The target is a single-stranded DNA-binding protein from the bacterial candidate phyla.

Target sequence: MAKGFNKVILMGNLTRDVEVRTTASGQSVANFSLAVNRSWRGQDGQQQDQTSFINCVAWGKVGDIIAQYVRKGSPLLVSGRLDQRSYQDKDGNKRSAVEVVVEDFNFVGGGRSDDPSLSAPSSNQSTNNKSQDVVVEDIDDKPIDLSEIPF

Starting minibinder sequence: SPGFPASLLVLNPENLPEKMKEALEYAKKNFGEPKFDIDEFLSKDEKKRKKAAKKAAKQFGVPEDLIERVLKKYEPEYRLFILQMLADYYRENQ

Predicted starting complex, target first:
């Protein structure tokens, strides 16, 4: 069976400072939420506004860099994949949650920003986007890299 | 609602052509015709991308360096959507 396709691109403002934790295996994980605004004119001609709050998770170095340079209110451009997971709430009911797993990002706004993501190579090529896992497996048959898809 | 800004964009191969059309029509309505060469903007040739990035930056008021970093990082099919998001941001935060 062919692999699925899962890509999300979003831009918004952080709702609070990034929360960073370390897993049992010693890997950093950063959690944050983006307020993503949408405006349109309704059929009655009135201006409509909607804000969505999108949960994001960033592993390892990507998360560390984000956490170092953004704060509540900072704009951020994020791309990655949707991840849906199941859990039980405190009442024992099965629930599901959807998060964006960050694969790439860009800092936005702020004039004279000198953040490392903007000055660094594109995460040392797109192969680093697959390195949210430790590169210990034999994945070197050409990681799936969107830059190699012909257009 | 066609033509609203794509601040959250979920893509798959089957909706890309429709989403590209929606993004281009939204951009035309809100920013006018492109004043840069779209084929250069989508090109693999870095010199062509830099040329198009300079013109797009001027048209949309987006920092040229930011556009160049985005073009270096993202495949062609995402570039126009990201440019649109950046253009909207910088317009609203003038």
């Amino acid at each position: 069976m062919a692999k699925g396709f899962n890509k999300v691109i979003l831009m918004g403002n952080l709702t609070r400072d990034v929360e960073v934790r370390t897993t049992a295996s010693g890997q950093s994980v950063a959690n944050f939420s983006l307020a993503v605004n949408r405006s349109w004119r309704g059929q009655d001609g009135q201006q409509q506004d909607q804000t969505s709050f999108i949960n994001c998770v960033a592993w390892g170095k990507v998360g560390d860099i984000i956490a170092q340079y953004v704060r509540k209110g900072s704009p951020l451009l994020v791309s990655g994949r949707l991840d849906q997971r199941s859990y039980q709430d405190k009442d024992g009911n099965k629930r599901s949650a959807v998060e964006v797993v960050v694969e790439d990002f860009n800092f936005v706004g702020g004039g004279r920003s000198d953040d490392p993501s903007l000055s660094a190579p594109s995460s040392n090529q797109s192969t680093n986007n697959k390195s949210q896992d430790v590169v210990v497996e034999d994945i070197d048959d050409k990681p799936i890299d969107l830059s190699e898809i012909p257009f | 609602s066609p033509g609203f800004p794509a601040s959250l964009l979920v893509l798959n191969p089957e909706n890309l052509p429709e989403k590209m059309k929606e993004a281009l029509e939204y951009a035309k309505k809100n920013f006018g015709e492109p004043k840069f060469d779209i084929d250069e903007f989508l090109s693999k040739d870095e010199k062509k991308r830099k040329k198009a990035a300079k013109k797009a930056a001027k048209q949309f008021g987006v920092p040229e360096d930011l556009i160049e970093r985005v073009l270096k990082k993202y495949e062609p099919e995402y570039r126009l959507f990201i440019l649109q998001m950046l253009a909207d941001y910088y317009r609203e935060n003038q």

Every structure and binding outcome described here is a computational prediction, and none has been measured.

I'm tempted to drop p.Pro5Thr + p.Tyr74Leu from the panel. Would that mean missing a better binder?

Result: No, drop it; predicted binding falls far below that of the starting design, which remains the parent sequence. Both mutations lie in binder loops. Pro5 has no lasting target contact, but Tyr74 hydrogen-bonds to target Ser79 and rests against it and Asp104. The variant cannot be placed reliably on the target. Leucine lacks tyrosine's ring and hydroxyl, a plausible cause, though the loss of proline's rigidity could also matter.

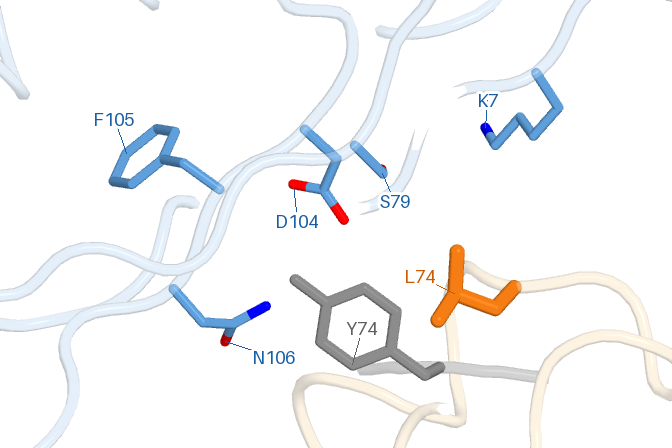
Binder p.Tyr74Leu near target Ser79 and Asp104, with the old side chain in gray, the new one in orange and target residues in blue. Each close-up shows one of several predicted models, with close polar atoms joined by dashes; some don't hold up in repeat predictions, and the text doesn't count them.

Is p.Arg69Lys + p.Glu75Tyr harmful or helpful?

Result: Harmful, apparently; predicted binding declines. Binder Arg69, in helix 4, only grazes target Asn106, and the loop residue Glu75 has no steady partner. No dependable complex emerges for the variant, and such sparse contacts do not explain why.

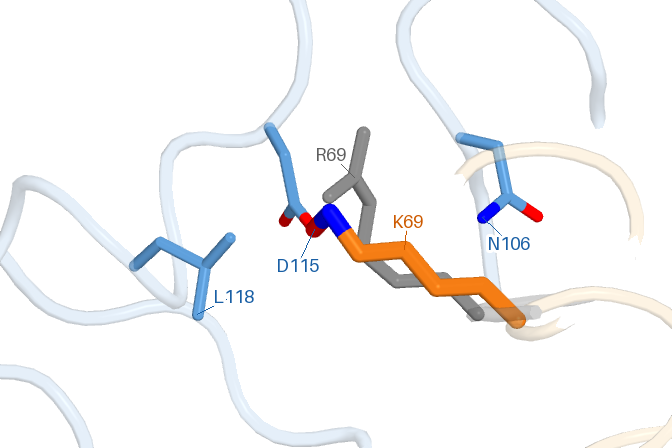
Binder p.Arg69Lys near target Asn106, Asp115 and Leu118.

Would the p.Gly3Ala + p.Arg69Ser variant be preferred over the parent sequence for engaging the target?

Result: Yes, it is predicted to bind better, and it becomes the parent sequence. Serine at binder position 69 hydrogen-bonds to target Asn106, which arginine merely brushed. The binder shifts, and its Leu11 loses a backbone hydrogen bond to target Lys7. A short polar side chain may suit the asparagine's amide, but the credit cannot be separated from that of loop position 3, although neither glycine nor alanine there holds a target contact.

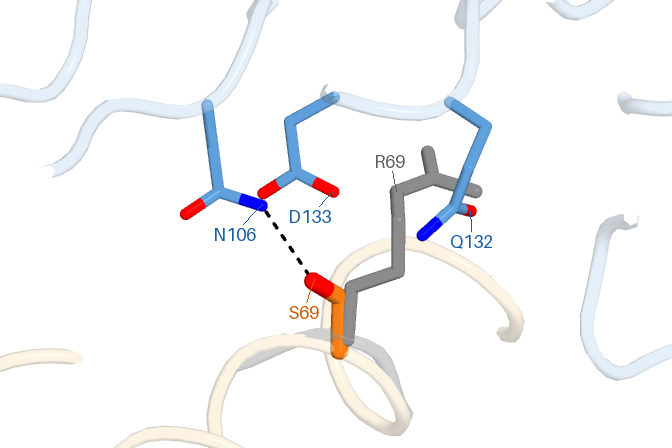
Binder p.Arg69Ser near target Asn106, Gln132 and Asp133.

Will the target be bound less tightly after p.Ala57Gly?

Result: No, about equally tightly in the prediction, and the mutation is not kept. Binder position 57, in helix 3, makes no steady target contact with either residue. A shift brings binder Ser7 against target Val36, without evident benefit.

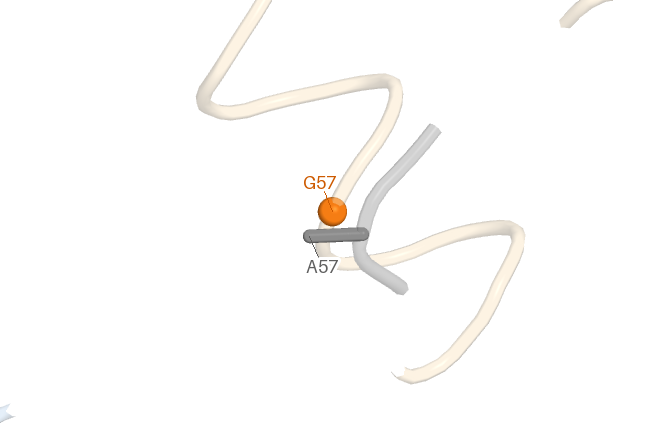
Binder p.Ala57Gly, with no target residue close enough to draw.

Could you give me your best estimate of whether p.Tyr78Glu + p.Tyr90Phe strengthens, weakens or preserves binding to the target?

Result: Preserves it, by this computed estimate, so the parent sequence stands. Both positions are in binder helix 5. Glu78 keeps tyrosine's contact with target Ile9 and adds a salt bridge to Lys7. Phe90 still lies against target Val108 but, lacking a hydroxyl, loses the backbone hydrogen bond to Gly109 along with the packing there. Binder Leu11 also settles against target Phe5. Gains and losses may cancel.

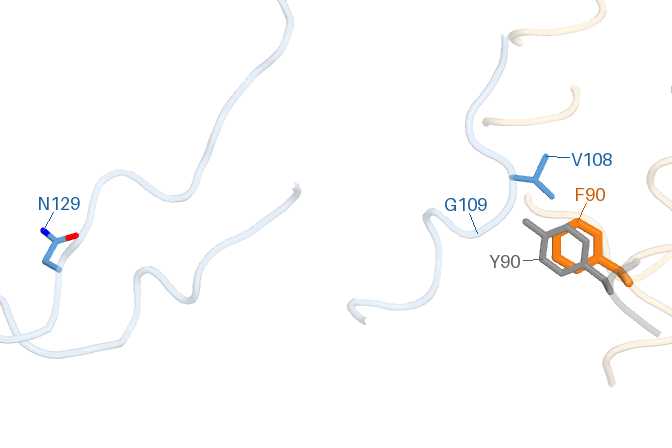
Binder p.Tyr90Phe near target Val108 and Gly109.

Assuming the p.Glu68Gln + p.Lys73Tyr variant were built, would it beat the parent sequence at binding the target?

Result: Probably not; it is predicted to fall far short. In binder helix 4, Glu68 has no steady partner, whereas Lys73 lies against target Asp104, forms a salt bridge with it, and hydrogen-bonds to Asn106 and the Phe105 backbone. The variant finds no convincing position on the target. Losing lysine's charged tip is the likelier cause, though this pair cannot establish it.

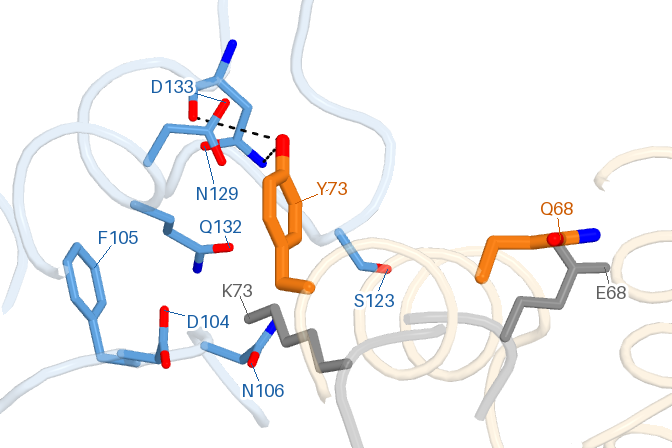
Binder p.Glu68Gln + p.Lys73Tyr near target Asp104, Phe105 and Asn106.

I'm tempted to drop p.Tyr74Lys from the panel. Would that mean missing a better binder?

Result: No, drop it; modelled binding declines. Lysine in this binder loop keeps the hydrogen bond to target Ser79 and adds a salt bridge to Asp104, but no longer nestles against Ser79. The binder moves, its Leu8 meeting target Ile54 and its Leu11 regaining the backbone bond to Lys7. Taken with the leucine variant, this suggests that tyrosine's flat ring offers something a new charge pair cannot replace.

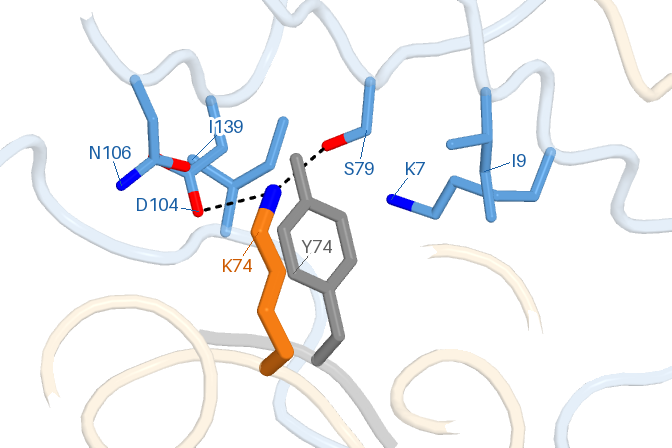
Binder p.Tyr74Lys near target Ser79 and Asp104.

Is p.Lys73Met harmful or helpful?

Result: Very harmful, according to the prediction. Methionine has roughly lysine's reach from binder helix 4, but it can neither pair with the charge of target Asp104 nor donate hydrogen bonds to Phe105 and Asn106. No reliable complex is obtained. This mutation stands alone, so it supports the inference from the tyrosine variant that position 73 needs its positive amino group.

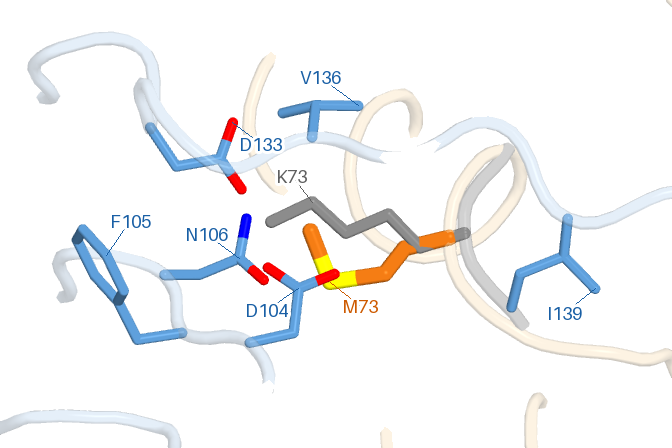
Binder p.Lys73Met near target Asp104, Phe105 and Asn106.

Would the p.Gln84Met variant be preferred over the parent sequence for engaging the target?

Result: Yes, it is predicted to bind far better, and it becomes the parent sequence. Position 84, in binder helix 5, has no steady target contact before or after, yet the binder's strand slips into a new register. Binder Leu8 takes over from Leu9 in backbone pairing with target Ile9, and now leans on Ile9 instead of Leu10. Binder Ala6 gains a backbone hydrogen bond to target Met11. Methionine may act through the binder's internal packing, but the contacts do not show how.

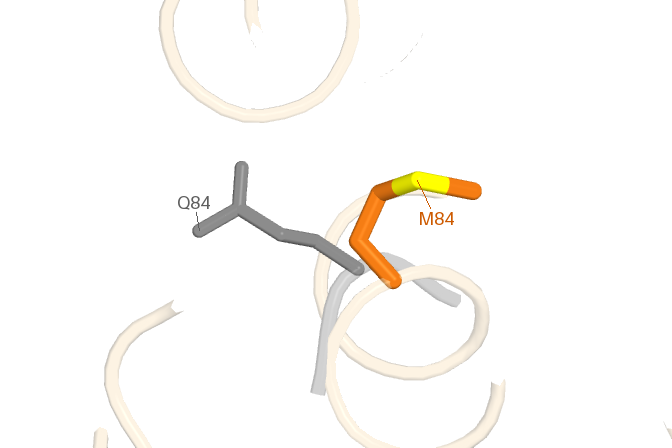
Binder p.Gln84Met, with no target residue close enough to draw.

Will the target be bound less tightly after p.Leu66Phe + p.Tyr78Thr?

Result: Yes, much less tightly in the prediction. Binder Leu66, in helix 4, rests on target Asn106, while Tyr78, in helix 5, covers target Lys7 and Ile9. The variant's placement is too uncertain to read contacts from. Phenylalanine may crowd its site, or threonine may lack the reach that both tyrosine and glutamate have.

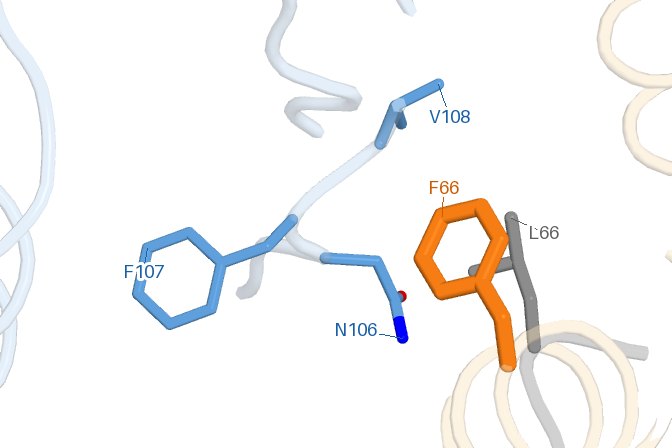
Binder p.Leu66Phe near target Asn106, Phe107 and Val108.

Could you give me your best estimate of whether p.Met85Ser + p.Tyr90Phe strengthens, weakens or preserves binding to the target?

Result: Weakens it greatly, by this computed estimate. From binder helix 5, Met85 spans target Ile9, Leu10 and Met11, whereas serine reaches only Met11. Phe90 loses Gly109 and only skims Val108, although binder Leu66 moves onto Val108. Uncovering the hydrophobic strand looks the likelier cause, since Phe90 was tolerated earlier, but that was with another partner mutation and another parent sequence.

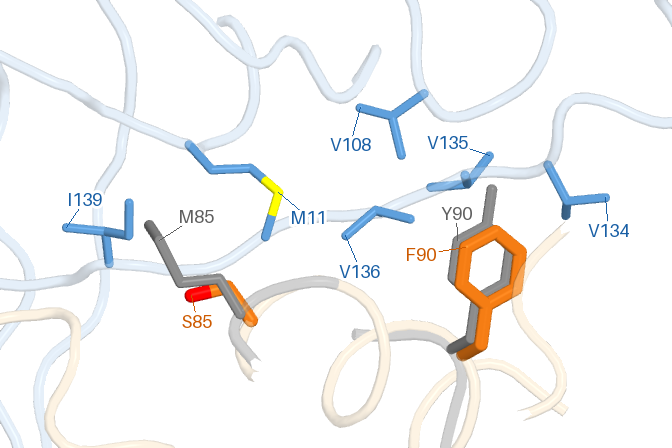
Binder p.Met85Ser + p.Tyr90Phe near target Met11 and Val108.

Assuming the p.Val10Met variant were built, would it beat the parent sequence at binding the target?

Result: Probably not; its predicted binding is far weaker. Val10, in the binder's strand, sits against target Phe5 and pairs with the Lys7 backbone. Methionine holds neither contact, and the binder shifts, losing the pairing at its Ala6 and Leu8 too. Valine's compact, branched shape favors strands and may help hold this one in register.

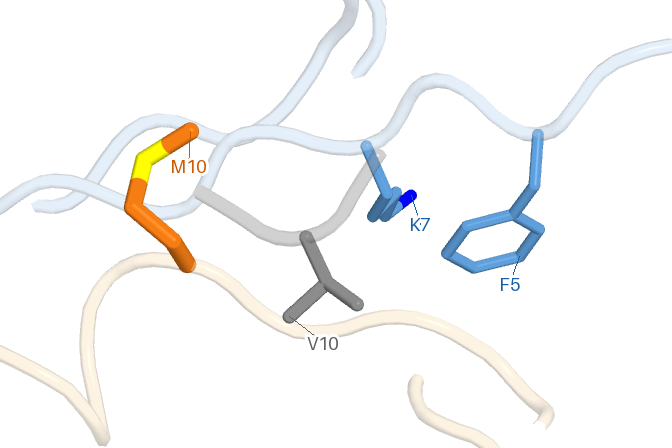
Binder p.Val10Met near target Phe5 and Lys7.

I'm tempted to drop p.Ser1Ala + p.Val70Ile from the panel. Would that mean missing a better binder?

Result: No, it is predicted to bind about the same, and it is not kept. At the binder's tip, Ser1 grazes target Arg41 and Gln47, and alanine grazes only Arg41. In helix 4, valine and isoleucine alike brush target Leu77 and Asn106. Binder Ile82 slips off Leu77, but these conservative swaps at marginal contacts seem to matter little.

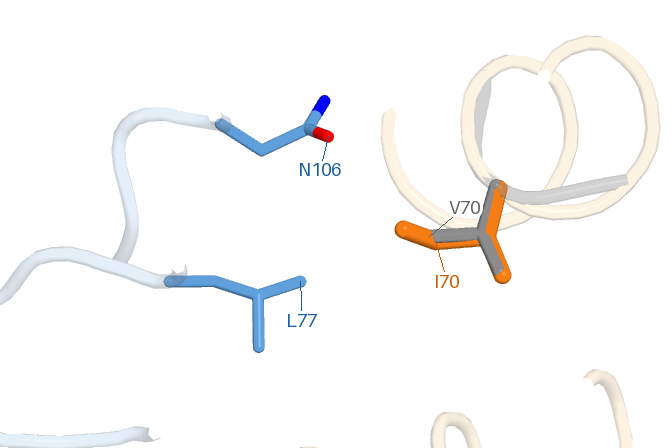
Binder p.Val70Ile near target Leu77 and Asn106.

Is p.Pro2Leu harmful or helpful?

Result: Harmful, apparently, with a large predicted loss. Pro2, in the binder's opening loop, lightly contacts target Ser39, Trp40 and Gln47, while leucine has no steady partner. The binder shifts, and its Ala6 and Leu8 come unpaired from target Met11 and Ile9. Proline's rigidity may help position the strand that follows.

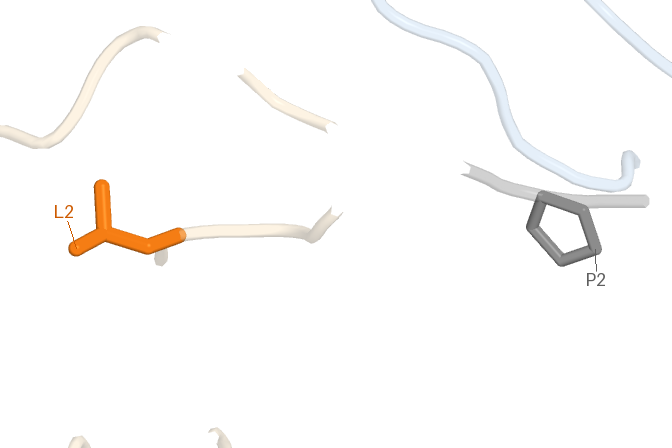
Binder p.Pro2Leu, with no target residue close enough to draw.

Would the p.Ile82Trp variant be preferred over the parent sequence for engaging the target?

Result: No, the parent sequence is predicted to bind far better. Ile82, in binder helix 5, fits against target Ile9 and Leu77, and with tryptophan no trustworthy complex emerges. Both residues are hydrophobic, so the large ring probably just lacks room.

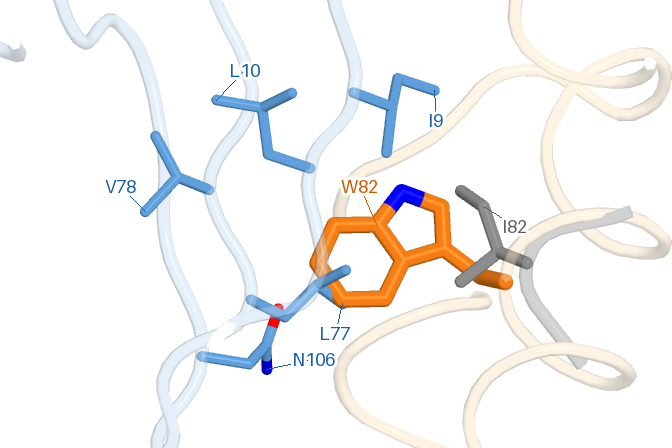
Binder p.Ile82Trp near target Ile9, Leu10 and Leu77.

Will the target be bound less tightly after p.Leu8Val + p.Leu9Asp?

Result: Yes, far less tightly, as modelled. In the binder's strand, Leu8 pairs with and leans on target Ile9, while Leu9 skims Lys7, Val8 and Leu82. Neither replacement holds a contact. Binder Ala6 and Val10 also lose their backbone bonds, and Pro13 leaves target Phe5. Aspartate, charged and poorly suited to strands, is a plausible culprit but is not tested alone.

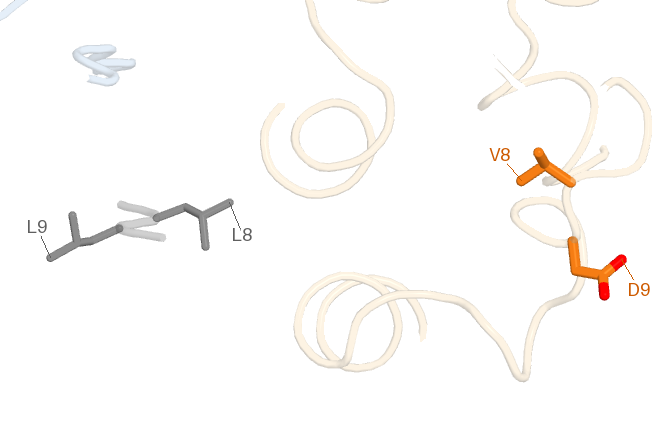
Binder p.Leu8Val + p.Leu9Asp, with no target residue close enough to draw.

Could you give me your best estimate of whether p.Leu8Ile + p.Leu11Phe strengthens, weakens or preserves binding to the target?

Result: Weakens it, by this computed estimate. Binder Ile8 retains both the backbone bond and the side-chain contact with target Ile9. In the loop just past the strand, Phe11 rests on target Asn6 as leucine did. The binder shifts and its Ile82 leaves target Leu77, but the mutated residues' own contacts do not explain the decline.

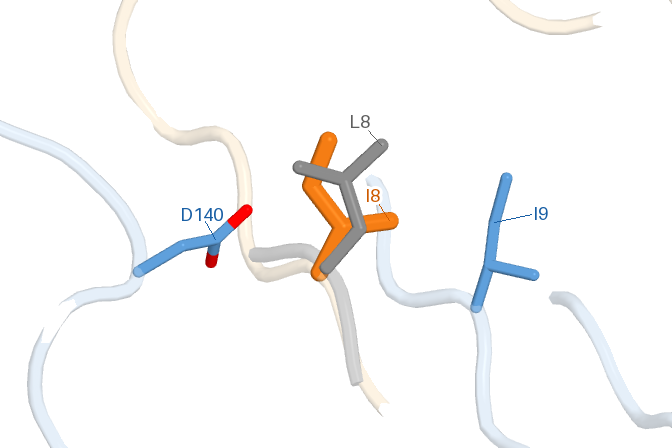
Binder p.Leu8Ile near target Ile9 and Asp140.

Assuming the p.Leu8Val + p.Leu11Ile variant were built, would it beat the parent sequence at binding the target?

Result: Probably not; it is predicted to fall short. Binder Val8 keeps leucine's contacts with target Ile9, while Ile11 gives up Asn6 and only brushes Phe5, which may account for the loss. The pairing survives with valine here, pointing further toward aspartate as the cause of the earlier unpairing.

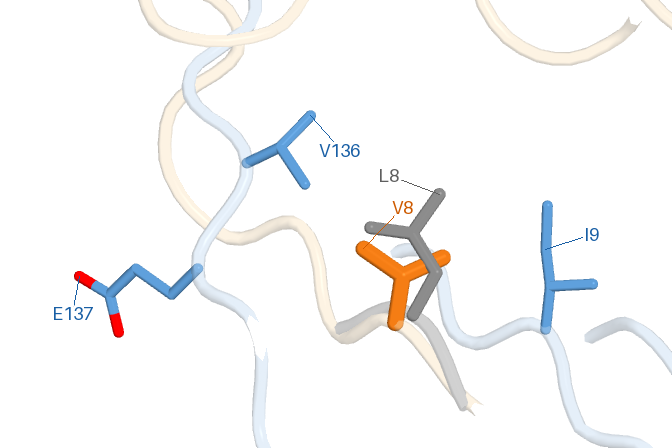
Binder p.Leu8Val near target Ile9, Val136 and Glu137.

The best design overall carries p.Gly3Ala + p.Arg69Ser + p.Gln84Met. It has a confidently modelled interface and is predicted to bind far better than the starting design.

Final sequence: SPAFPASLLVLNPENLPEKMKEALEYAKKNFGEPKFDIDEFLSKDEKKRKKAAKKAAKQFGVPEDLIESVLKKYEPEYRLFILMMLADYYRENQ

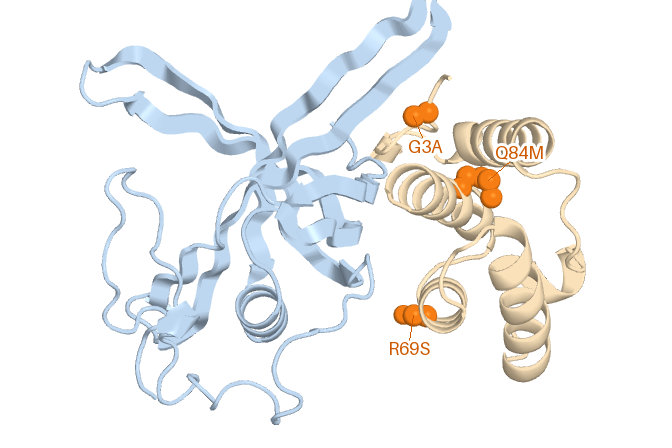
The final complex, with the target in pale blue, the binder in pale orange and side chains that differ from the start as orange spheres.

For this target, the predictions favor a binder that pairs with the edge of a strand, with binder Ala6, Leu8 and Val10 bonded to the backbone of target Met11, Ile9 and Lys7. That register arrives with Met84 and appears to depend on Pro2 and Val10, so residues with little or no target contact can matter greatly. Leucines remain the best-supported choices at binder positions 8, 9 and 11.

They also favor well-fitted hydrophobic cover from helix 5: medium-sized Ile82 on target Ile9 and Leu77, long Met85 across Ile9 to Met11, and Tyr78 over Lys7 and Ile9. Binder Leu86, Tyr89 and Tyr90 gather around target Val108, though the first two are never varied. The polar patch at target Asp104 to Asn106 calls for positively charged Lys73, with small, polar Ser69 beside it and aromatic Tyr74 hydrogen-bonded to target Ser79.

The predictions argue against removing the charge at binder position 73, trading away the ring at 74, putting a bulky ring at 82, or replacing Pro2 with leucine or Val10 with methionine. On the less certain evidence of paired mutations, they also disfavor short side chains at 78 or 85 and an acidic residue within the strand.